The target was a bacterial YbaK/aminoacyl-tRNA synthetase-associated domain-containing protein. Its site was a hydrophobic patch formed by strands and the neighboring loops and helices, with basic side chains around the rim.

Target sequence: MNKAAIYQLLTDRHIWHEIIEHPAVYTMADLTQVTLPHPEAEAKNLFLRDDHHANDYLVTLKGDRRLDLKAFRKTYGTRRLSFASAAELQTMLGLKAGAVTPLGLLNDASHQVHFYIDAALLEAPGIIGVHPNDNTATVYLKTADLIELIKDHGNPVTVMTP

Starting 73-residue minibinder: DDDDDEDEDEDDEQILIDLDNAQDIDLEFFEFLRRFRRRIRRFFPRGIRRFLRRFFRRIVRRYRRRYRRFYRR

A model of the two together, with the target as the first chain:
Amino acid sequence: MNKAAIYQLLTDRHIWHEIIEHPAVYTMADLTQVTLPHPEAEAKNLFLRDDHHANDYLVTLKGDRRLDLKAFRKTYGTRRLSFASAAELQTMLGLKAGAVTPLGLLNDASHQVHFYIDAALLEAPGIIGVHPNDNTATVYLKTADLIELIKDHGNPVTVMTP
Amino acid sequence: DDDDDEDEDEDDEQILIDLDNAQDIDLEFFEFLRRFRRRIRRFFPRGIRRFLRRFFRRIVRRYRRRYRRFYRR
């Protein structure tokens, strides 16, 4: 699914969303040049895999909150994790570097990527800003609606509590 | 089955996680570090891997010192 298909899906499902078009964000310096209306809805997305290449994880954290790999492994009983390669990102989710987003899970035909999302993103105002599989836009939607979309697609979802 | 090697791999990956979390890292340099670390893990004998890990950590420390200087000006 591309950017246009994402917008159509949200409209067809009657999901509230706000779209901000902007120049492509390729580097972290580019991110500072984009003014976005909901700074409290900012999230960081990490696409990870285990050391046996058997399990894949998309981890979404509020703002600049730190993922502690050891704590994550012990809490959720995973193997040791590392960043998935750019090739794996493209192959599994159809995403380019700089465009990692939970909406990319809608391209996971095998439903094997496990979605982990920070419970803080469900706290007021309960919205999240994500790329619509394309780094030229940011889409805001309710965090709960994002979770439901991914569950309906068939991927496992875990809400991370501290 | 070398627990120290796996723990060091996790520590090094945590360094990459922390760099990715910093919003002003050069993406091209970040991708270089990721490829370098992956090559250490996959392609080199244990003795050489320990040396290359120390080299990786030195590169990151030098980068962080340059980064802090920009922030404090």

The binder's acidic first helix lay across target Leu67, Leu69 and Phe83 and formed salt bridges with target Arg66, Arg73 and Arg80. Its second helix also met target Phe83. All structures and binding outcomes here were predictions drawn from modeled interfaces, not measurements. Each candidate made replacements in the template, the best binder up to that point.

## Candidate 1

Gln14→Asp + Leu16→Phe + Asp18→Glu + Asp20→Gly altered the first helix. Binder Gln14 had hydrogen-bonded to the backbone of target Leu67 and Leu69, Asp18 had paired with target Arg66, and Leu16 and Asp20 had rested against target Phe83.

The candidate ranked far worse and could not be placed reliably on the target. Aspartate is shorter than glutamine and lacks its hydrogen-bond donor, and glycine destabilizes helices, so either may have contributed.

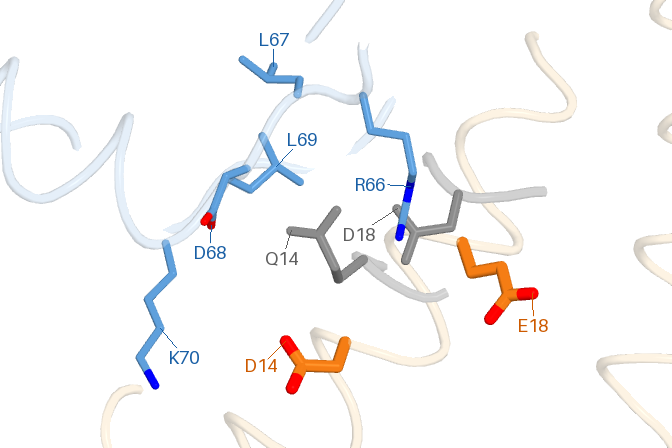
Gln14→Asp + Asp18→Glu are shown near target Arg66, Leu67 and Leu69, with old side chains gray, new ones orange and target residues blue. In every panel, a dashed line is a polar contact in that particular model; the text goes by what most predictions agree on, which may be fewer bonds.

## Candidate 2

Glu13→Asp shortened a side chain that had touched target Leu69 and Ser82 and hydrogen-bonded to the backbone of target Phe83.

Predicted affinity was essentially unchanged, and the template stayed. Binder Asp13 kept only the contact with target Ser82, while binder Leu27 picked up target Gly98. The lost hydrogen bond apparently mattered little or was compensated.

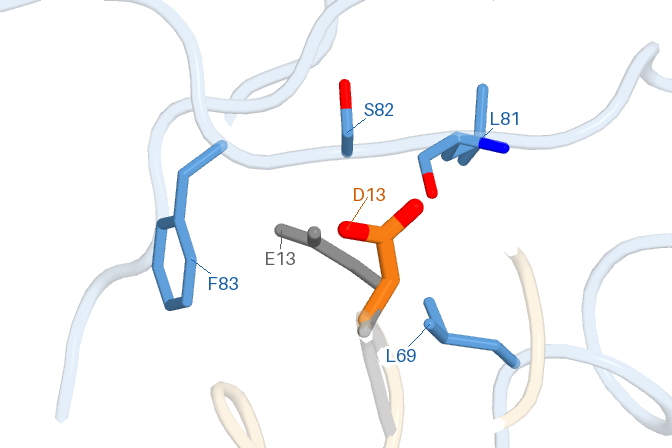
Glu13→Asp is shown beside target Leu69, Ser82 and Phe83.

## Candidate 3

Leu16→Phe + Asp18→Ala + Leu27→Ile + Arg34→Val involved both helices. Binder Leu16 and Arg34 had contacted target Phe83, with Arg34 also bonding to the backbone of target Ala84. Binder Asp18 had paired with target Arg66, and Leu27 had grazed target Tyr26 and Thr27.

This combination came out far behind in the prediction, with no dependable binding geometry. Removing the salt bridge and backbone bond was a plausible cause, though no replacement was isolated.

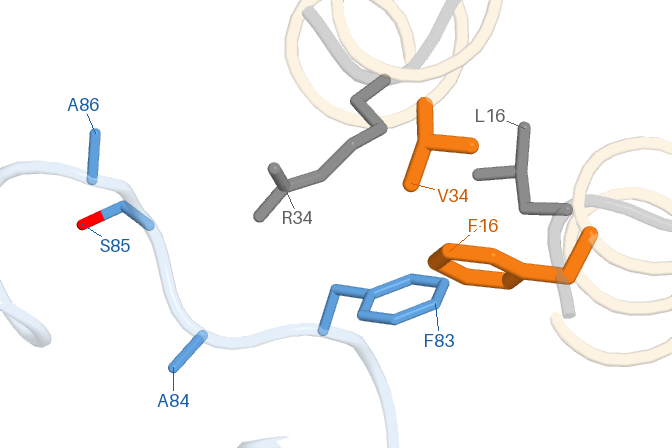
Leu16→Phe + Arg34→Val are overlaid on the template's pose near target Phe83, Ala84 and Ser85.

## Candidate 4

Glu10→Val replaced an acid that had formed a salt bridge with target Arg73 and lain against target Arg80.

Predicted affinity fell, and the binder's placement became uncertain. A short, uncharged valine cannot pair with arginine, which suggested that this part of the rim favored a negative charge.

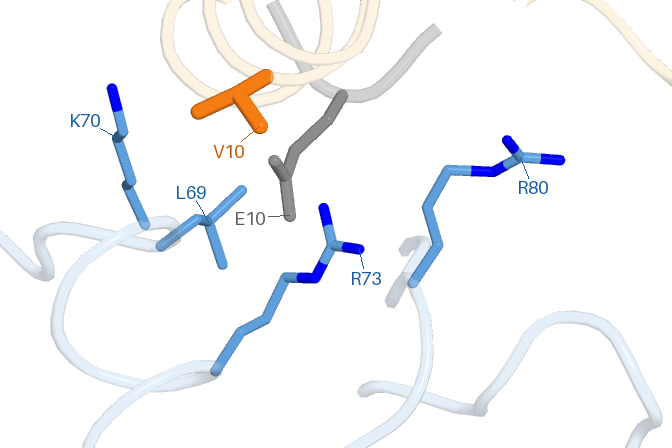
Glu10→Val is shown with target Lys70, Arg73 and Arg80.

## Candidate 5

In Glu6→Asp + Glu10→Val + Leu27→His, the two glutamates had paired with target Arg80 and Arg73, respectively, and the leucine had brushed target Tyr26 and Thr27.

The design ranked worse and gave no trustworthy contacts. Glu10→Val had already done poorly alone, and its companions did not rescue it.

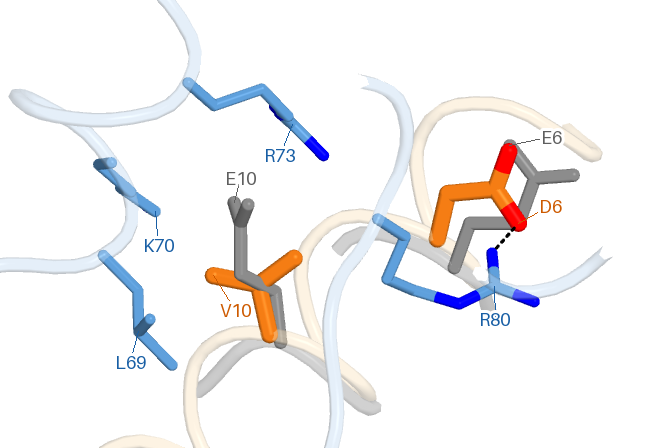
Glu6→Asp + Glu10→Val appear beside target Arg73 and Arg80.

## Candidate 6

Glu10→Asn + Ile17→Leu + Arg41→Glu + Arg42→Val changed both rim and center. Binder Glu10 had paired with target Arg73, and Ile17 had sat among target Leu67, Leu69 and Phe83. Binder Arg41 had only skimmed target Ser82, and Arg42 had no regular partner.

The candidate came out behind in the prediction, its position unresolved. Losing the acid at position 10 again offered an explanation, although the other replacements could have contributed.

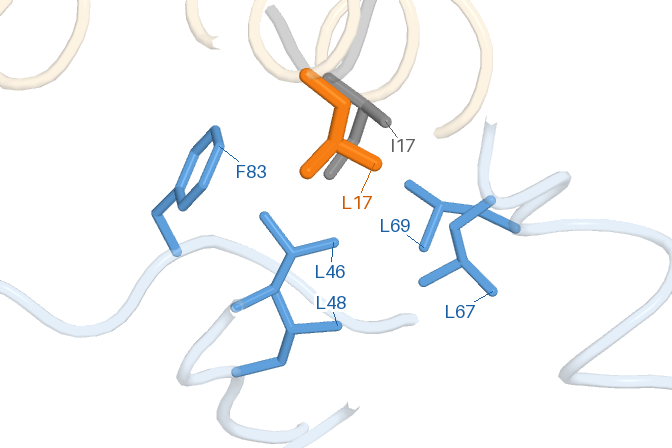
Ile17→Leu is shown among target Leu46, Leu67, Leu69 and Phe83.

## Candidate 7

Leu16→Tyr + Asn21→His + Gln23→Arg enlarged residues in the first helix and the following loop. Binder Leu16 had touched target Phe83, Asn21 had met target Lys44 and bonded to the backbone of target Asp64, and Gln23 had grazed target Met28 and Ala29.

It ranked worse, and the starting design remained the template. Crowding was possible, but without a reliable pose the contacts could not explain the result.

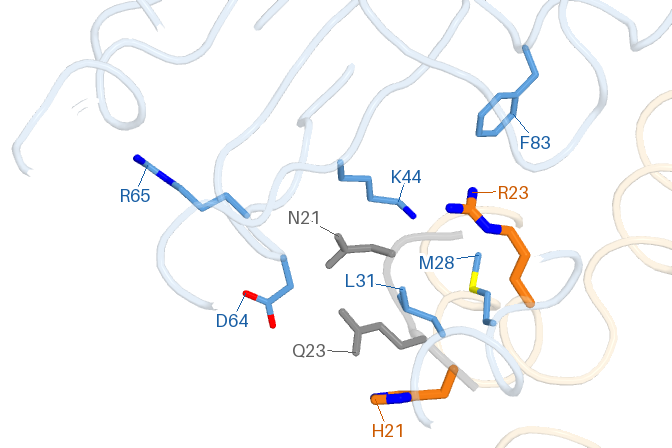
Asn21→His + Gln23→Arg are overlaid on the template's pose near target Met28, Lys44 and Asp64.

## Candidate 8

Glu6→Ile + Glu10→Leu + Arg42→Lys put hydrophobic residues in place of the partners of target Arg80 and Arg73. Binder Arg42 had made no lasting contact.

Predicted affinity dropped, and no clear arrangement emerged. The likeliest reading was that nonpolar bulk could not substitute for charge pairing at the rim.

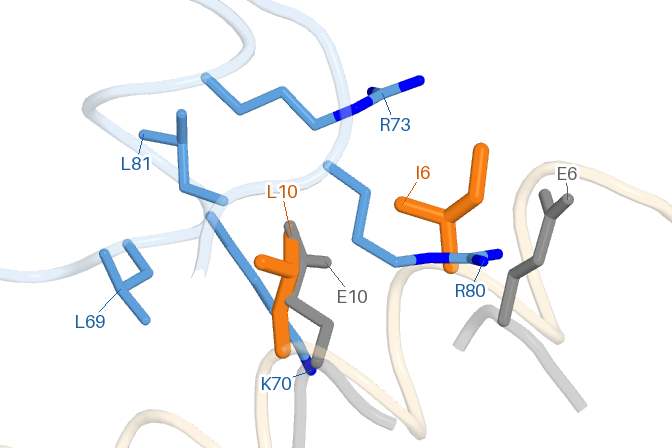
Glu6→Ile + Glu10→Leu are drawn with target Lys70, Arg73 and Arg80.

## Candidate 9

Asp20→Tyr exchanged a small acid that had rested on target Phe83 for an aromatic residue.

Predicted affinity rose sharply, and this became the template. Binder Tyr20 lay against target Leu46 and Phe83 and hydrogen-bonded to the backbone of target Asn45. Binder Asn21 gained a backbone hydrogen bond with target Lys44 and Arg34 reached target Ser85, while Gln14 lost its packing against target Leu69. The ring probably covered hydrophobic surface that had suited a carboxylate poorly, while still offering a polar group to the backbone.

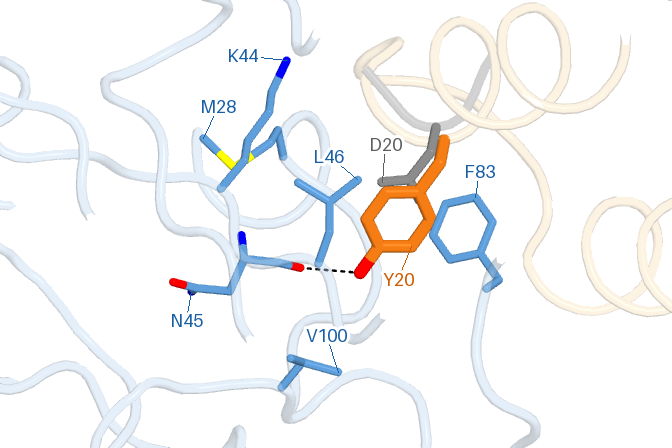
Asp20→Tyr is shown with target Asn45, Leu46 and Phe83.

## Candidate 10

Gln14→Tyr + Asn21→Asp + Gln23→Leu changed residues involved in backbone hydrogen bonds. Binder Gln14 had bonded with target Leu67 and Leu69, Asn21 with target Lys44, and Gln23 with target Ala29 while touching target Met28.

The candidate ranked far worse than the new template and lacked a credible pose. Tyrosine probably could not reproduce the bonds of the position 14 amide, though its effect was not separable here.

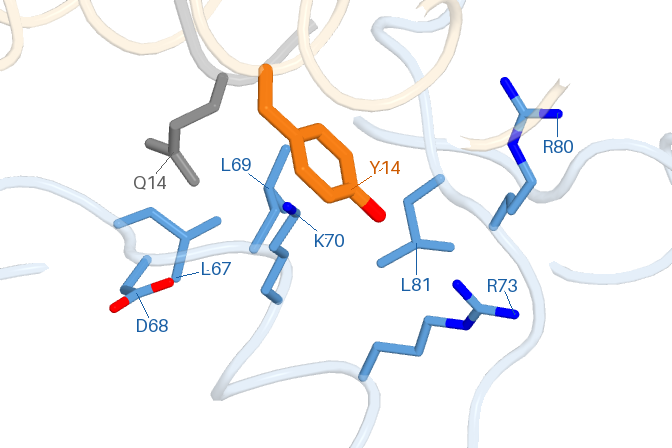
Gln14→Tyr appears near target Leu67, Asp68 and Leu69.

## Candidate 11

Ile17→Val + Gln23→Gly + Leu27→Pro introduced smaller residues. Binder Ile17 had contacted target Leu46, Leu67, Leu69 and Phe83. Binder Gln23 had engaged target Met28 and Ala29, and Leu27 had leaned on target Tyr26.

This design came out ahead in the prediction, and all three replacements were carried forward. Binder Val17 kept its partners except target Leu67, Gly23 bonded backbone to backbone with target Met28, and Pro27 only grazed target Tyr26 and Thr27. Binder Tyr20 also settled against target Asn45. Less bulk and a reshaped turn may have improved the fit, but the credit belonged to the group.

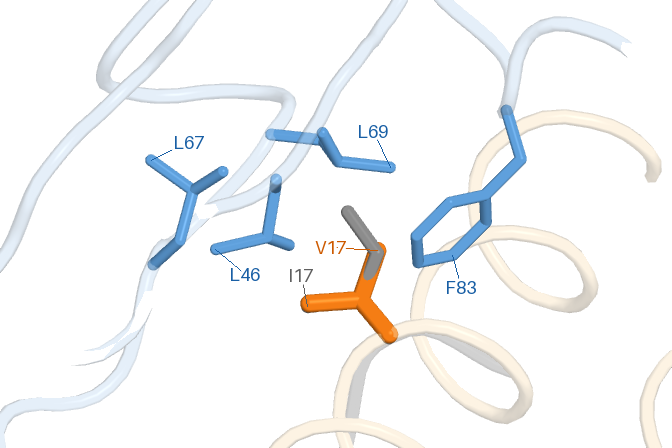
Ile17→Val is shown among target Leu46, Leu67, Leu69 and Phe83.

## Candidate 12

Arg42→Tyr changed a second-helix residue with no consistent target partner.

The ranking held about level, so the replacement was not kept. The tyrosine just reached target Asp51 and His53, probably too lightly to matter.

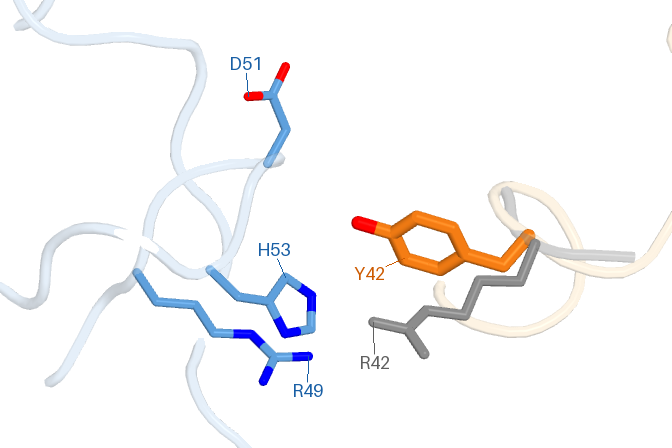
Arg42→Tyr is drawn near target Arg49, Asp51 and His53.

## Candidate 13

Gln14→Met replaced the side chain that had lain against target Arg66 and bonded to the backbone of target Leu67 and Leu69.

Predicted affinity fell steeply. Methionine touched target Asp68 and Leu69 without hydrogen bonding, and binder Val17 lost contact with target Leu46. Because methionine and glutamine are similar in size, this lone replacement pointed to the amide's bonds as an anchor for the helix.

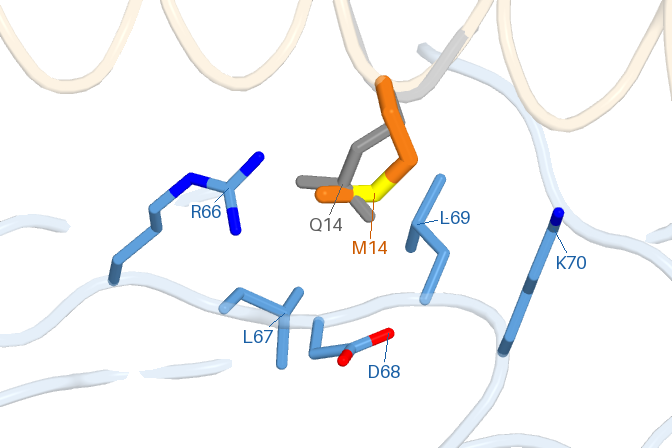
Gln14→Met is shown beside target Arg66, Leu67, Asp68 and Leu69.

## Candidate 14

Glu6→Trp + Asn21→Leu + Gly23→Tyr added hydrophobic bulk. Binder Glu6 had paired with target Arg80, Asn21 had touched and bonded with target Lys44, and Gly23 had shared a backbone bond with target Met28.

The prediction put it far behind the template. Binder Leu21 nestled against target Lys44, Leu46 and Leu61, but neither new aromatic residue found a stable partner, and binder Arg34 approached the like-charged target Arg49. The lost salt bridge and backbone bonds may have outweighed any added packing.

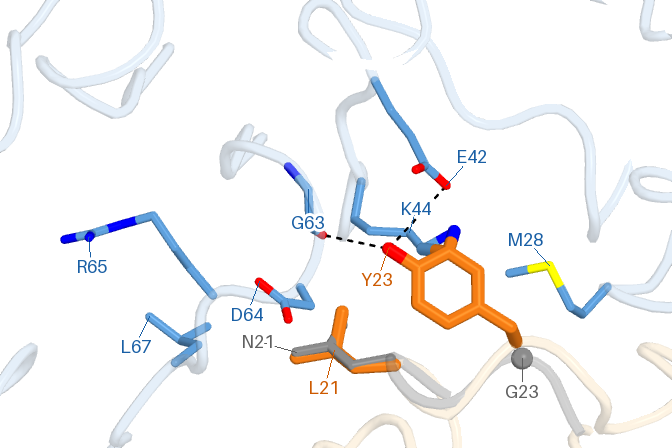
Asn21→Leu + Gly23→Tyr appear with target Met28, Lys44 and Asp64.

## Candidate 15

Glu13→Gln + Asn21→Leu + Arg37→Leu + Arg42→Tyr spanned both helices. Binder Glu13 had contacted target Leu69, Ser82 and Phe83, and Asn21 had engaged target Lys44. Neither arginine had held a steady contact.

The candidate ranked better and became the template with all four replacements. Binder Leu21 kept the backbone bond with target Lys44 and fitted against target Lys44, Leu46, Leu61 and Arg66, while Gln13 retained only target Ser82. Binder Tyr42 bonded to the backbone of target Asp51, which also gained a salt bridge with binder Arg41. Wider hydrophobic coverage and these peripheral bonds plausibly helped. Context seemed to matter, since Leu21 had also appeared in a losing combination and Tyr42 alone had been neutral.

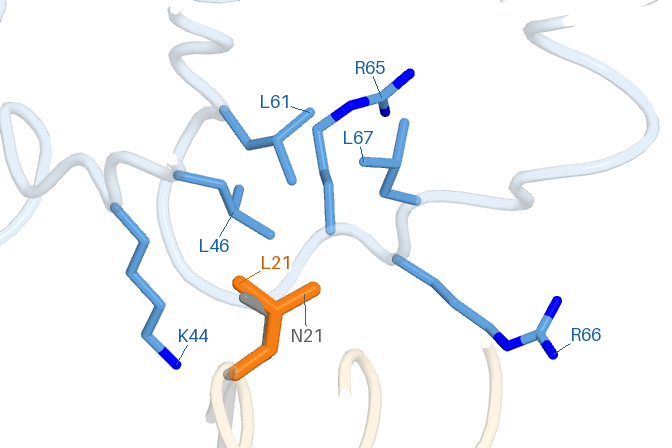
Asn21→Leu is shown with target Lys44, Leu46, Leu61 and Arg66.

## Candidate 16

Glu10→His + Gln14→Glu + Leu16→Phe + Phe30→Asn altered polar and nonpolar contacts. Binder Glu10 had paired with target Arg73 and Arg80, Gln14 had bonded to the backbone of target Leu67 and Leu69, and Leu16 and Phe30 had pressed against target Phe83.

It ranked far worse, had no well-defined pose and was dropped. The result fitted the earlier sensitivity of positions 10 and 14, and disturbed packing around target Phe83 may have added to it.

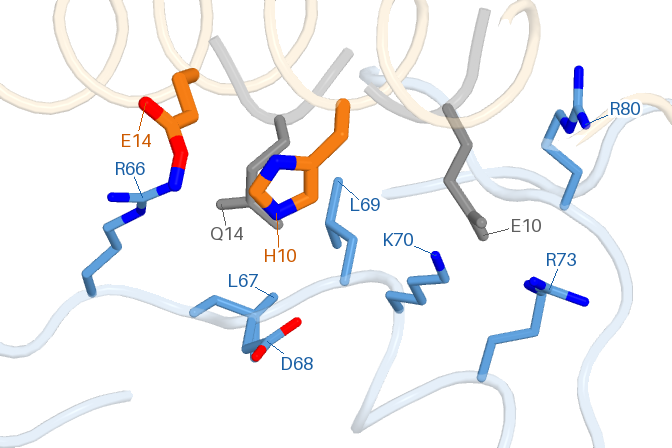
Glu10→His + Gln14→Glu are drawn with target Leu67, Leu69, Arg73 and Arg80.

## The design and its interface

Candidate 15 was the best overall and ranked far better than the start. It carried Glu13→Gln + Ile17→Val + Asp20→Tyr + Asn21→Leu + Gln23→Gly + Leu27→Pro + Arg37→Leu + Arg42→Tyr, and its interface was predicted with confidence.

Final sequence: DDDDDEDEDEDDQQILVDLYLAGDIDPEFFEFLRRFLRRIRYFFPRGIRRFLRRFFRRIVRRYRRRYRRFYRR

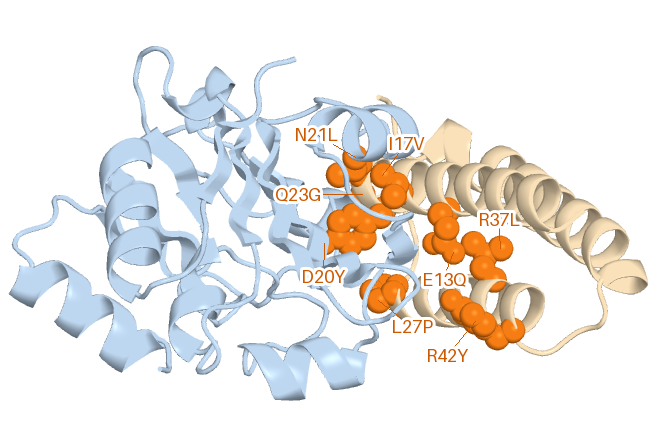
The final complex is shown with the target pale blue, the binder pale orange and side chains that differ from the start as orange spheres.

The predictions favored a helix that covered the hydrophobic patch while hydrogen-bonding to the adjacent target backbone. Single replacements gave the clearest support to three binder residues: Tyr20 against target Asn45, Leu46 and Phe83, the Gln14 amide at the backbone of target Leu67 and Leu69, and the acidic Glu10 facing target Arg73 and Arg80. Combinations gave weaker support to aliphatic residues at binder positions 17 and 21, glycine at 23 with proline at 27, and acids at 6 and 18. Binder Leu16, Phe30 and Arg34 completed the cover of target Phe83, while positions 13 and 42 tolerated change.

The predictions disfavored removing the acid at binder position 10 or the amide at 14. Aromatic residues at 16 and new bulky residues at 23 also warranted caution, as they appeared only in losing candidates, though never alone.